Nanobody mutations against a Loktanella DUF3572 protein

The target is a DUF3572 domain-containing protein from an unclassified Loktanella, possibly one domain of it: MTPEYAEIIALQALAHVVADQDLSAAFMGPNGLSAGDMRAGATDPAFLAALLEFLCQRDDWVMAFCDAHGHAYEVPMQARYSLPGNEEVSWT

The starting nanobody, numbered sequentially along its chain: EVQLQASGGGLVQAGGSLRLSCAASRSKINILSMGWYRQAPGKQRELVASIYGEDGIKYPDSVKGRFAISRDNAENTVYLQMNSLKPEDTAVYYCNTIDRDLRDFWGQGTQVTVSS

Modelled complex:
């Protein structure tokens, strides 16, 4: 898929996680994230990739997201690896 | 709270055209993305067009070349021009918006029926 489509999928996934108290706690708590961090991450491909990788940890999370948004179940992982910057061009 | 009003649906013959519109009820909204989805009876909801930011327009192959999404920033309105309509395009069409606070809003939907 194109990087642009992958960003749309990732944004939908981010909004899905934010709307679910259990998912948001599971993602934000261990990573020390604030609501402001989630909003800033909405346009950050590295953040979106981490969010998609989190979502893909469990099949039931992936299925719920995909069913709600009309995506095939492989779409979130395909988006994860189609996002800009996935090729590790820079190191920090 | 943002309320979405989707309109422009109706009955049309195959090969015809329709233009859907989706307007946000609030005049000052911080929209990050807008999109159109459709759901036929017994099927999953599917994306048919989206705008992300200023330049991120996306279509699935099933509608590419036939549908065109556009927006009017002055009126906070998104349009879906649907050309060369086919019976398989028959569905309820929903608009969606995600604001910059990551709140996800859906419209009530507008019925599009394409007769053979």
């Amino acid at each position: 898929m194109t990087p642009e489509y992958a960003e749309i999928i990732a944004l939908q996934a981010l909004a899905h996680v934010v709307a679910d108290q259990d998912l948001s706690a599971a993602f934000m708590g261990p990573n020390g994230l604030s609501a402001g961090d989630m909003r800033a991450g909405a346009t950050d491909p590295a953040f979106l990739a981490a969010l998609l990788e989190f979502l893909c940890q469990r099949d039931d999370w992936v299925m719920a997201f995909c069913d709600a948004h009309g995506h095939a179940y492989e779409v979130p992982m395909q988006a994860r690896y189609s996002l800009p910057g996935n090729e590790e061009v820079s190191w920090t | 709270e943002v309320q979405l009003q989707a309109s422009g649906g109706g009955l049309v013959q195959a090969g015809g055209s329709l233009r859907l519109s989706c307007a946000a009820s609030r005049s000052k909204i911080n929209i990050l993305s807008m999109g159109w989805y459709r759901q036929a009876p017994g099927k999953q909801r599917e994306l048919v067009a989206s705008i992300y930011g200023e330049d991120g327009i996306k279509y699935p192959d099933s509608v590419k070349g036939r549908f065109a999404i556009s927006r009017d920033n002055a009126e906070n309105t998104v349009y879906l021009q649907m050309n060369s309509l086919k019976p398989e395009d028959t569905a309820v069409y929903y608009c969606n918006t995600i604001d910059r606070d990551l709140r996800d809003f859906w419209g009530q939907g507008t019925q599009v029926t394409v007769s053979s």

All structures and effects described here come from a structure prediction model, and no binding was measured.

In round 1, what comes of the binder mutations L32W and I98T, given that CDR1's L32 rests on target L11 and CDR3's I98 on target L11 and Q12? Computed binding drops sharply, and the starting design remains the incumbent. The model cannot place the variant reliably. Tryptophan may crowd L11, while threonine offers it less nonpolar surface.

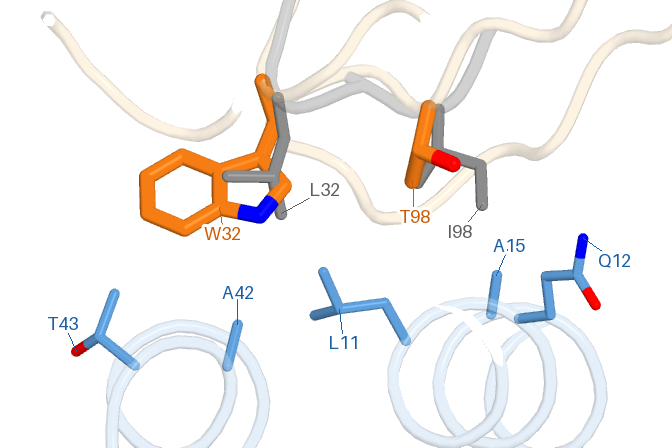
L32W and I98T near target L11 and Q12, with old side chains gray, new ones orange and target residues blue. Here and below, any dashes link polar atoms that lie close in one sampled model; the description keeps to bonds found in a majority of the models.

Round 2 tries Y52D and L102R. CDR2's Y52 covers target E7, I8 and L11 and hydrogen-bonds to the A42 backbone, while CDR3's L102 lies against target L14, V18, M38 and R39. How does the pair fare? It is strongly disfavored by the calculation, with no dependable binding geometry. Both mutations put charge on largely hydrophobic patches, and like charges nearby, target E7 and R39, may add repulsion.

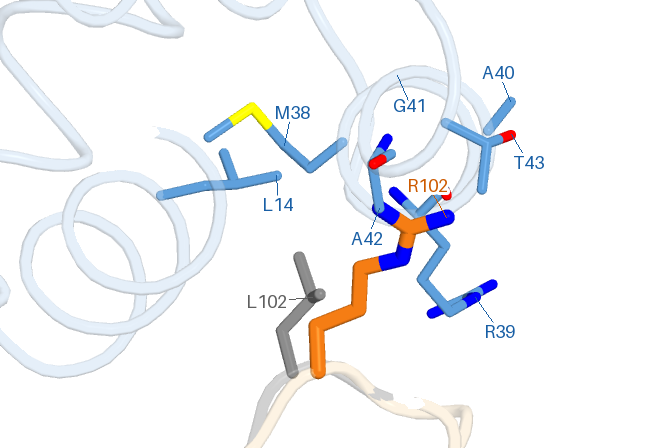
L102R, overlaid on the earlier pose, near target L14, M38 and R39.

CDR3's R100 and D101 only graze target R39. What do R100T and D101Q do in round 3? They give a poorer predicted binder whose placement is uncertain. Such faint contacts explain little, though D101's negative charge may complement R39.

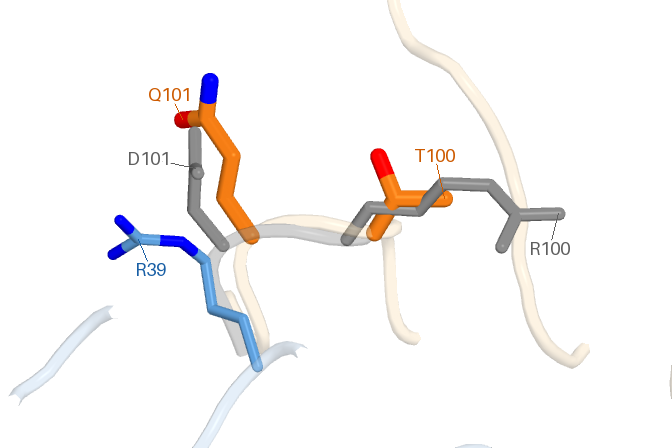
R100T and D101Q beside target R39.

Round 4 pairs Y52T, at the ring covering target E7, I8 and L11, with G56T, at a CDR2 glycine lacking a stable contact. What follows? Computed binding goes down, and the model settles on no clear arrangement. Threonine may be too short to replace the ring.

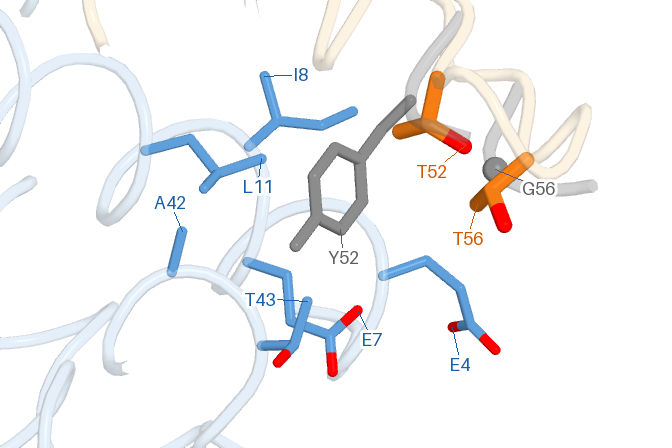
Y52T and G56T near target E4, E7, I8 and L11.

How do Y52M and I98L, replacing two residues that touch target L11, perform in round 5? They are predicted to be very damaging, leaving no trustworthy complex. Both new side chains are hydrophobic, so shape probably matters as well as oiliness.

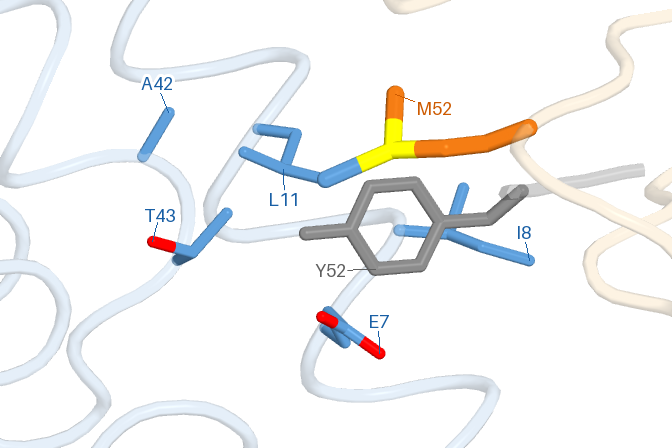
Y52M near target E7, I8 and L11.

Round 6 exchanges isomers with L32I and I98L, both over target L11, and L102I, over target L14, V18, M38 and R39. What is the effect? The calculation disfavors the set and cannot position it with confidence. Moving a branch point may upset close packing, though no single mutation can be blamed.

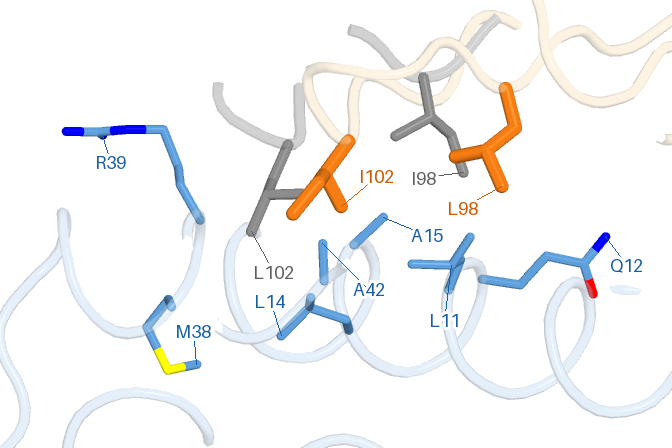
L102I and I98L near target L11, Q12, L14 and M38.

What about S33F, Y52N and I98W in round 7, where CDR1's S33 brushes target L11 and the other two press against it? This is a much poorer predicted binder, with an unresolved position, and the starting design still stands. Two large rings may overfill the space, while asparagine gives up hydrophobic cover.

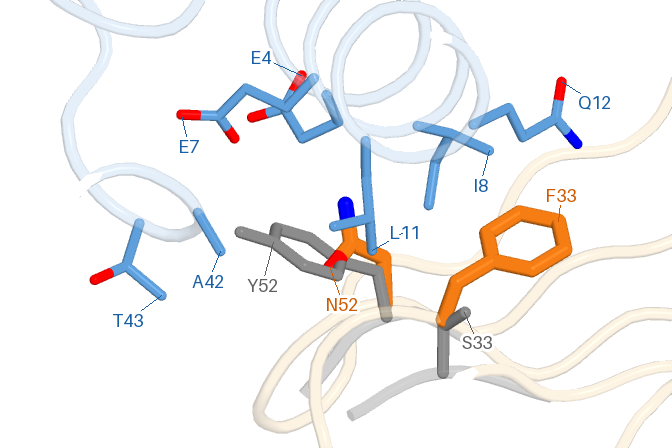
Y52N and S33F, overlaid on the earlier pose, near target I8, L11 and Q12.

Round 8 combines S33L, Y52L and K58W. S33 skims target L11, Y52 spans target E7, I8 and L11, and CDR2's K58 has no regular partner. Which way does computed binding move? It goes up, and this variant becomes the incumbent. L33 meets target I8, L52 lies on E7 and L11, and W58 reaches Y5. The hydrogen bond to target A42 disappears, as do binder R45's to target G70 and the packing of binder L47 on Y5 and I98 on L11. Added hydrophobic cover along the target helix probably outweighs these losses.

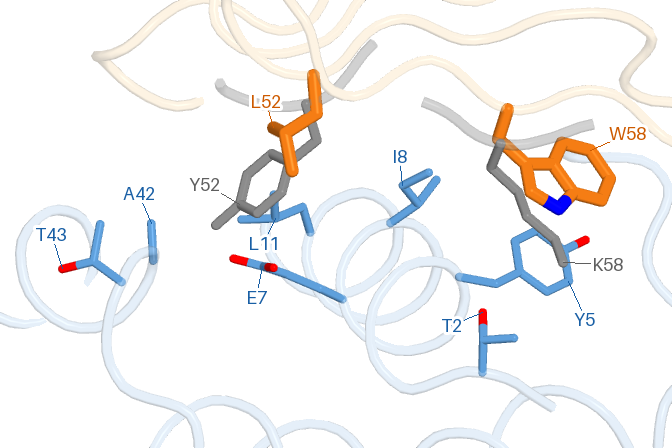
Y52L and K58W near target Y5, E7, I8 and L11.

With G56 lacking a partner and CDR3's D104 just skirting target A15 and H69, what do G56N and D104E bring in round 9? The pair is predicted to be advantageous and joins the incumbent. N56 rests on target E4 and hydrogen-bonds to its backbone, E104 does likewise with the H69 side chain, and binder S50 now touches target I8. Glutamate's extra carbon plausibly supplies the needed reach, although the two mutations cannot be credited separately.

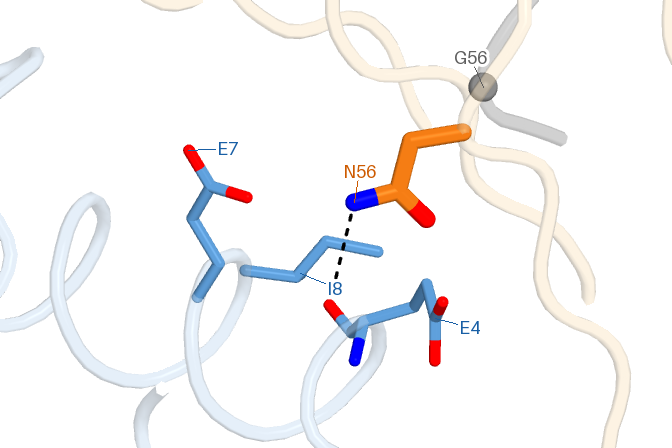
G56N near target E4, E7 and I8.

Round 10 makes L32S and S50N, at residues lying on target L11 and I8 respectively. What results? Computed binding falls steeply, and no convincing complex emerges. Serine probably leaves L11 uncovered, and a polar amide may sit badly against I8.

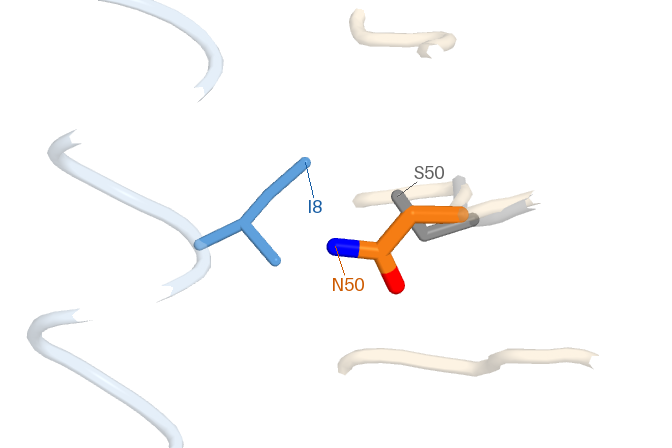
S50N, overlaid on the earlier pose, beside target I8.

L52 now contacts target E7, I8 and L11, and L102 still sits on target L14, V18, M38 and R39. How do L52V and L102Y compare in round 11? They make a poorer predicted binder. Y102 adds target A15 and A42 and hydrogen bonds to the M38 and R39 backbones, but V52 keeps only L11. The loss at 52 may dominate, or the tyrosine may fit less comfortably than its contacts suggest.

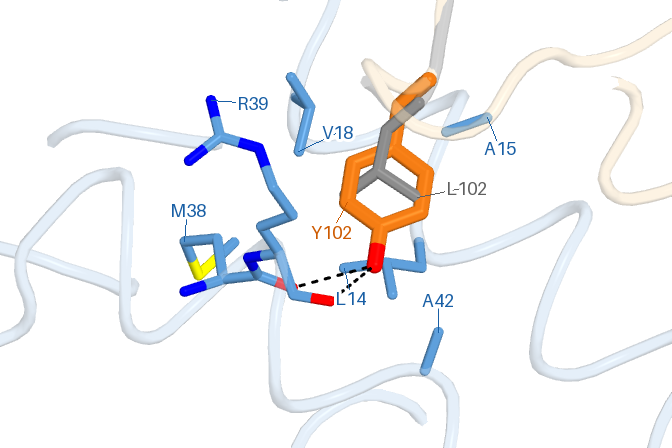
L102Y among target L14, A15, V18, M38, R39 and A42.

In round 12, what happens when N56T and E104H replace the residues hydrogen-bonded to target E4 and H69? The calculation disfavors them. T56 still touches E4, and H104 only glances off A15 and H69. Both hydrogen bonds are gone, a likely cause.

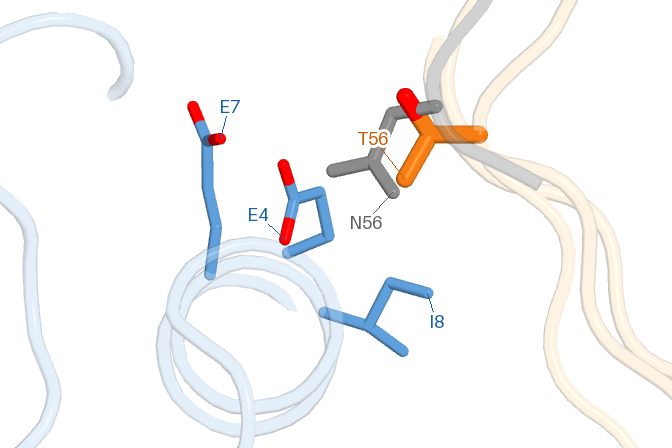
N56T near target E4, E7 and I8.

Round 13 tests L52M, over target E7, I8 and L11, with E104N, at the link to target H69. What is the verdict? Computed binding goes down. M52 retains all three neighbors while N104 hardly reaches H69, so the lost hydrogen bond is the likelier reason.

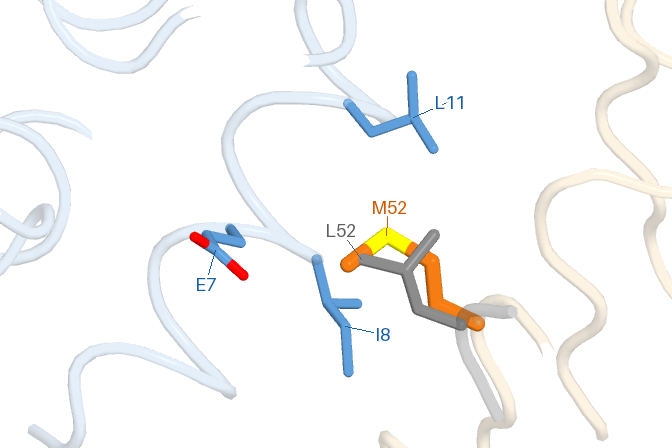
L52M against target E7, I8 and L11.

How does the binder respond in round 14 to L32A, L52P and N56S, at residues that together hold target E4, E7, I8 and L11? The set is predicted to be highly damaging. None of the new residues keeps a consistent contact, and binder L47 moves onto target Y5 and I8. The smaller side chains probably release the helix, and proline may distort CDR2.

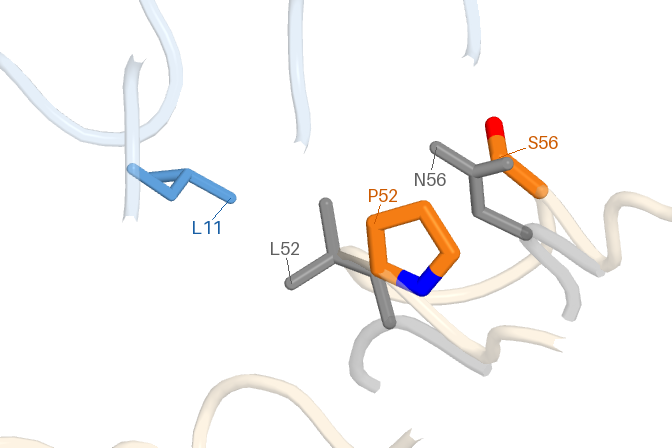
N56S and L52P near target L11, with the old binder overlaid on the new pose.

S50 touches target I8 and W58 leans on target Y5. What do S50M and W58I do in round 15? They are predicted to be tolerated, with no clear gain, so the incumbent stays. M50 keeps I8, and I58 touches both Y5 and I8. Nonpolar contact may matter more here than a ring.

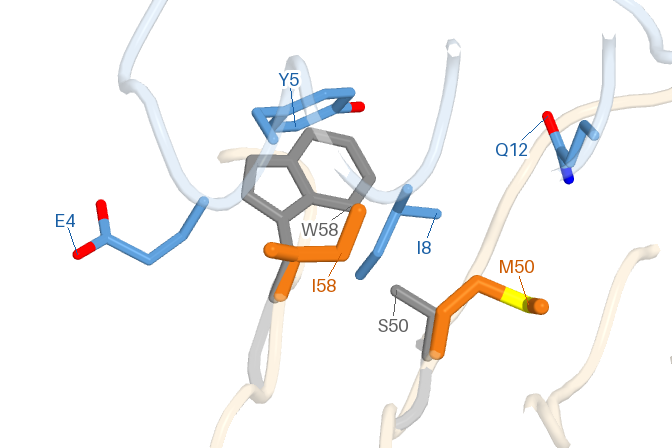
W58I and S50M near target Y5 and I8.

Round 16 brings L32I, N56T and W58K, at residues contacting target L11, E4 and Y5 respectively. How does it go? The variant is heavily disfavored by the calculation. Each position keeps its neighbor, but the hydrogen bond to E4 vanishes and binder S50 leaves target I8. Lysine may also cover Y5 less well than a hydrophobic residue.

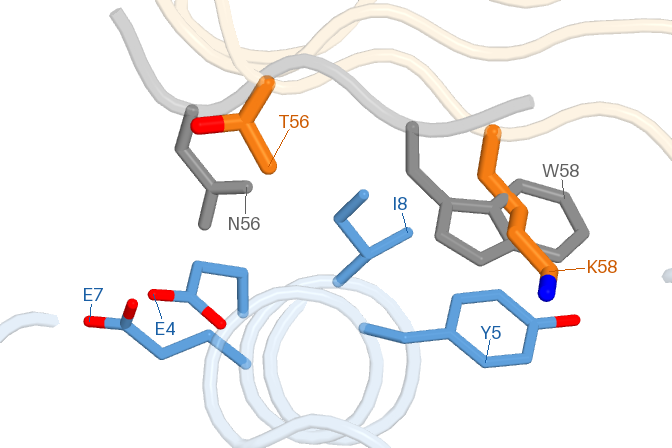
N56T and W58K near target E4, Y5 and I8.

What of L52I and I98T in round 17, with L52 on target E7, I8 and L11, and I98 now on target Q12 and A15? The result is a poorer predicted binder. I52 keeps its neighbors, but T98 loses Q12. Binder L33 shifts from target I8 to Q12, and binder Y37 gains a hydrogen bond to target H69. Thinner packing at 98 is a plausible cost.

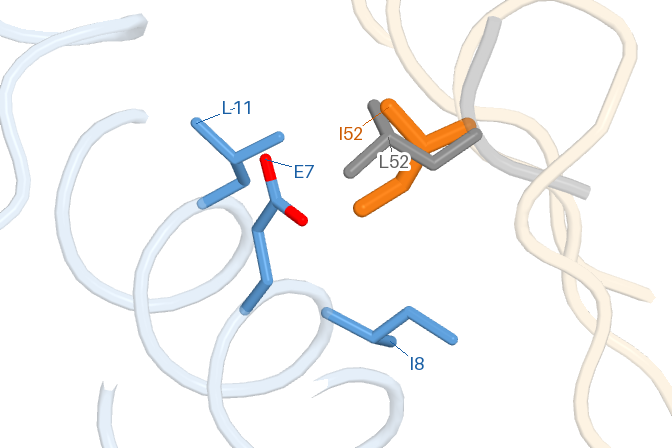
L52I against target E7, I8 and L11.

Round 18 joins M34A, at a CDR1 residue with no lasting target contact, to L102V, over target L14, V18, M38 and R39. What is the outcome? The pair is favored by the calculation and enters the incumbent. A34 still stays clear of the target, while V102 keeps L14 and R39 and trades V18 and M38 for A15. The contacts do not explain the gain, which could come from either mutation.

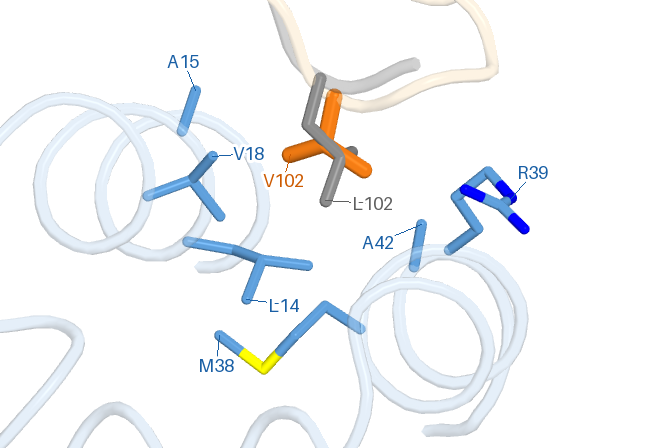
L102V near target L14, A15 and R39.

The best design overall carries S33L, M34A, Y52L, G56N, K58W, L102V and D104E. It is a far better predicted binder than the start, with a confidently modelled interface: EVQLQASGGGLVQAGGSLRLSCAASRSKINILLAGWYRQAPGKQRELVASILGEDNIWYPDSVKGRFAISRDNAENTVYLQMNSLKPEDTAVYYCNTIDRDVREFWGQGTQVTVSS

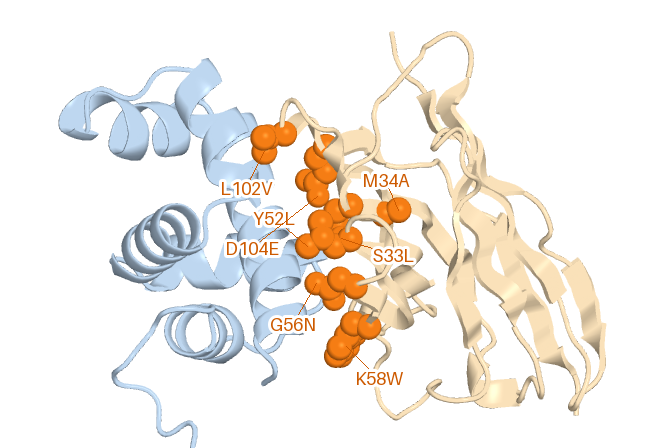
The whole final complex, with the target pale blue, the binder pale orange and the mutated side chains as orange spheres.

The predictions favor hydrophobic cover for the target's helical stretch of Y5, I8, L11, L14 and A15. That means leucine at binder positions 32, 33 and 52, isoleucine at 98, a compact valine at 102, and tryptophan at 58, where isoleucine is tolerated alongside M50. Around this core they favor polar partners: binder N56 for the target E4 backbone, E104 for H69, Y37 for Q12, R45 for the A68 backbone, and D101 in a salt bridge with R39. They disfavor variants that put charge on the hydrophobic patches, large rings at 32 or 98, or small residues at 32 or 52, and those that give up the hydrogen bonds at 56 and 104. Because mutations always come in groups, each single-position preference remains an inference.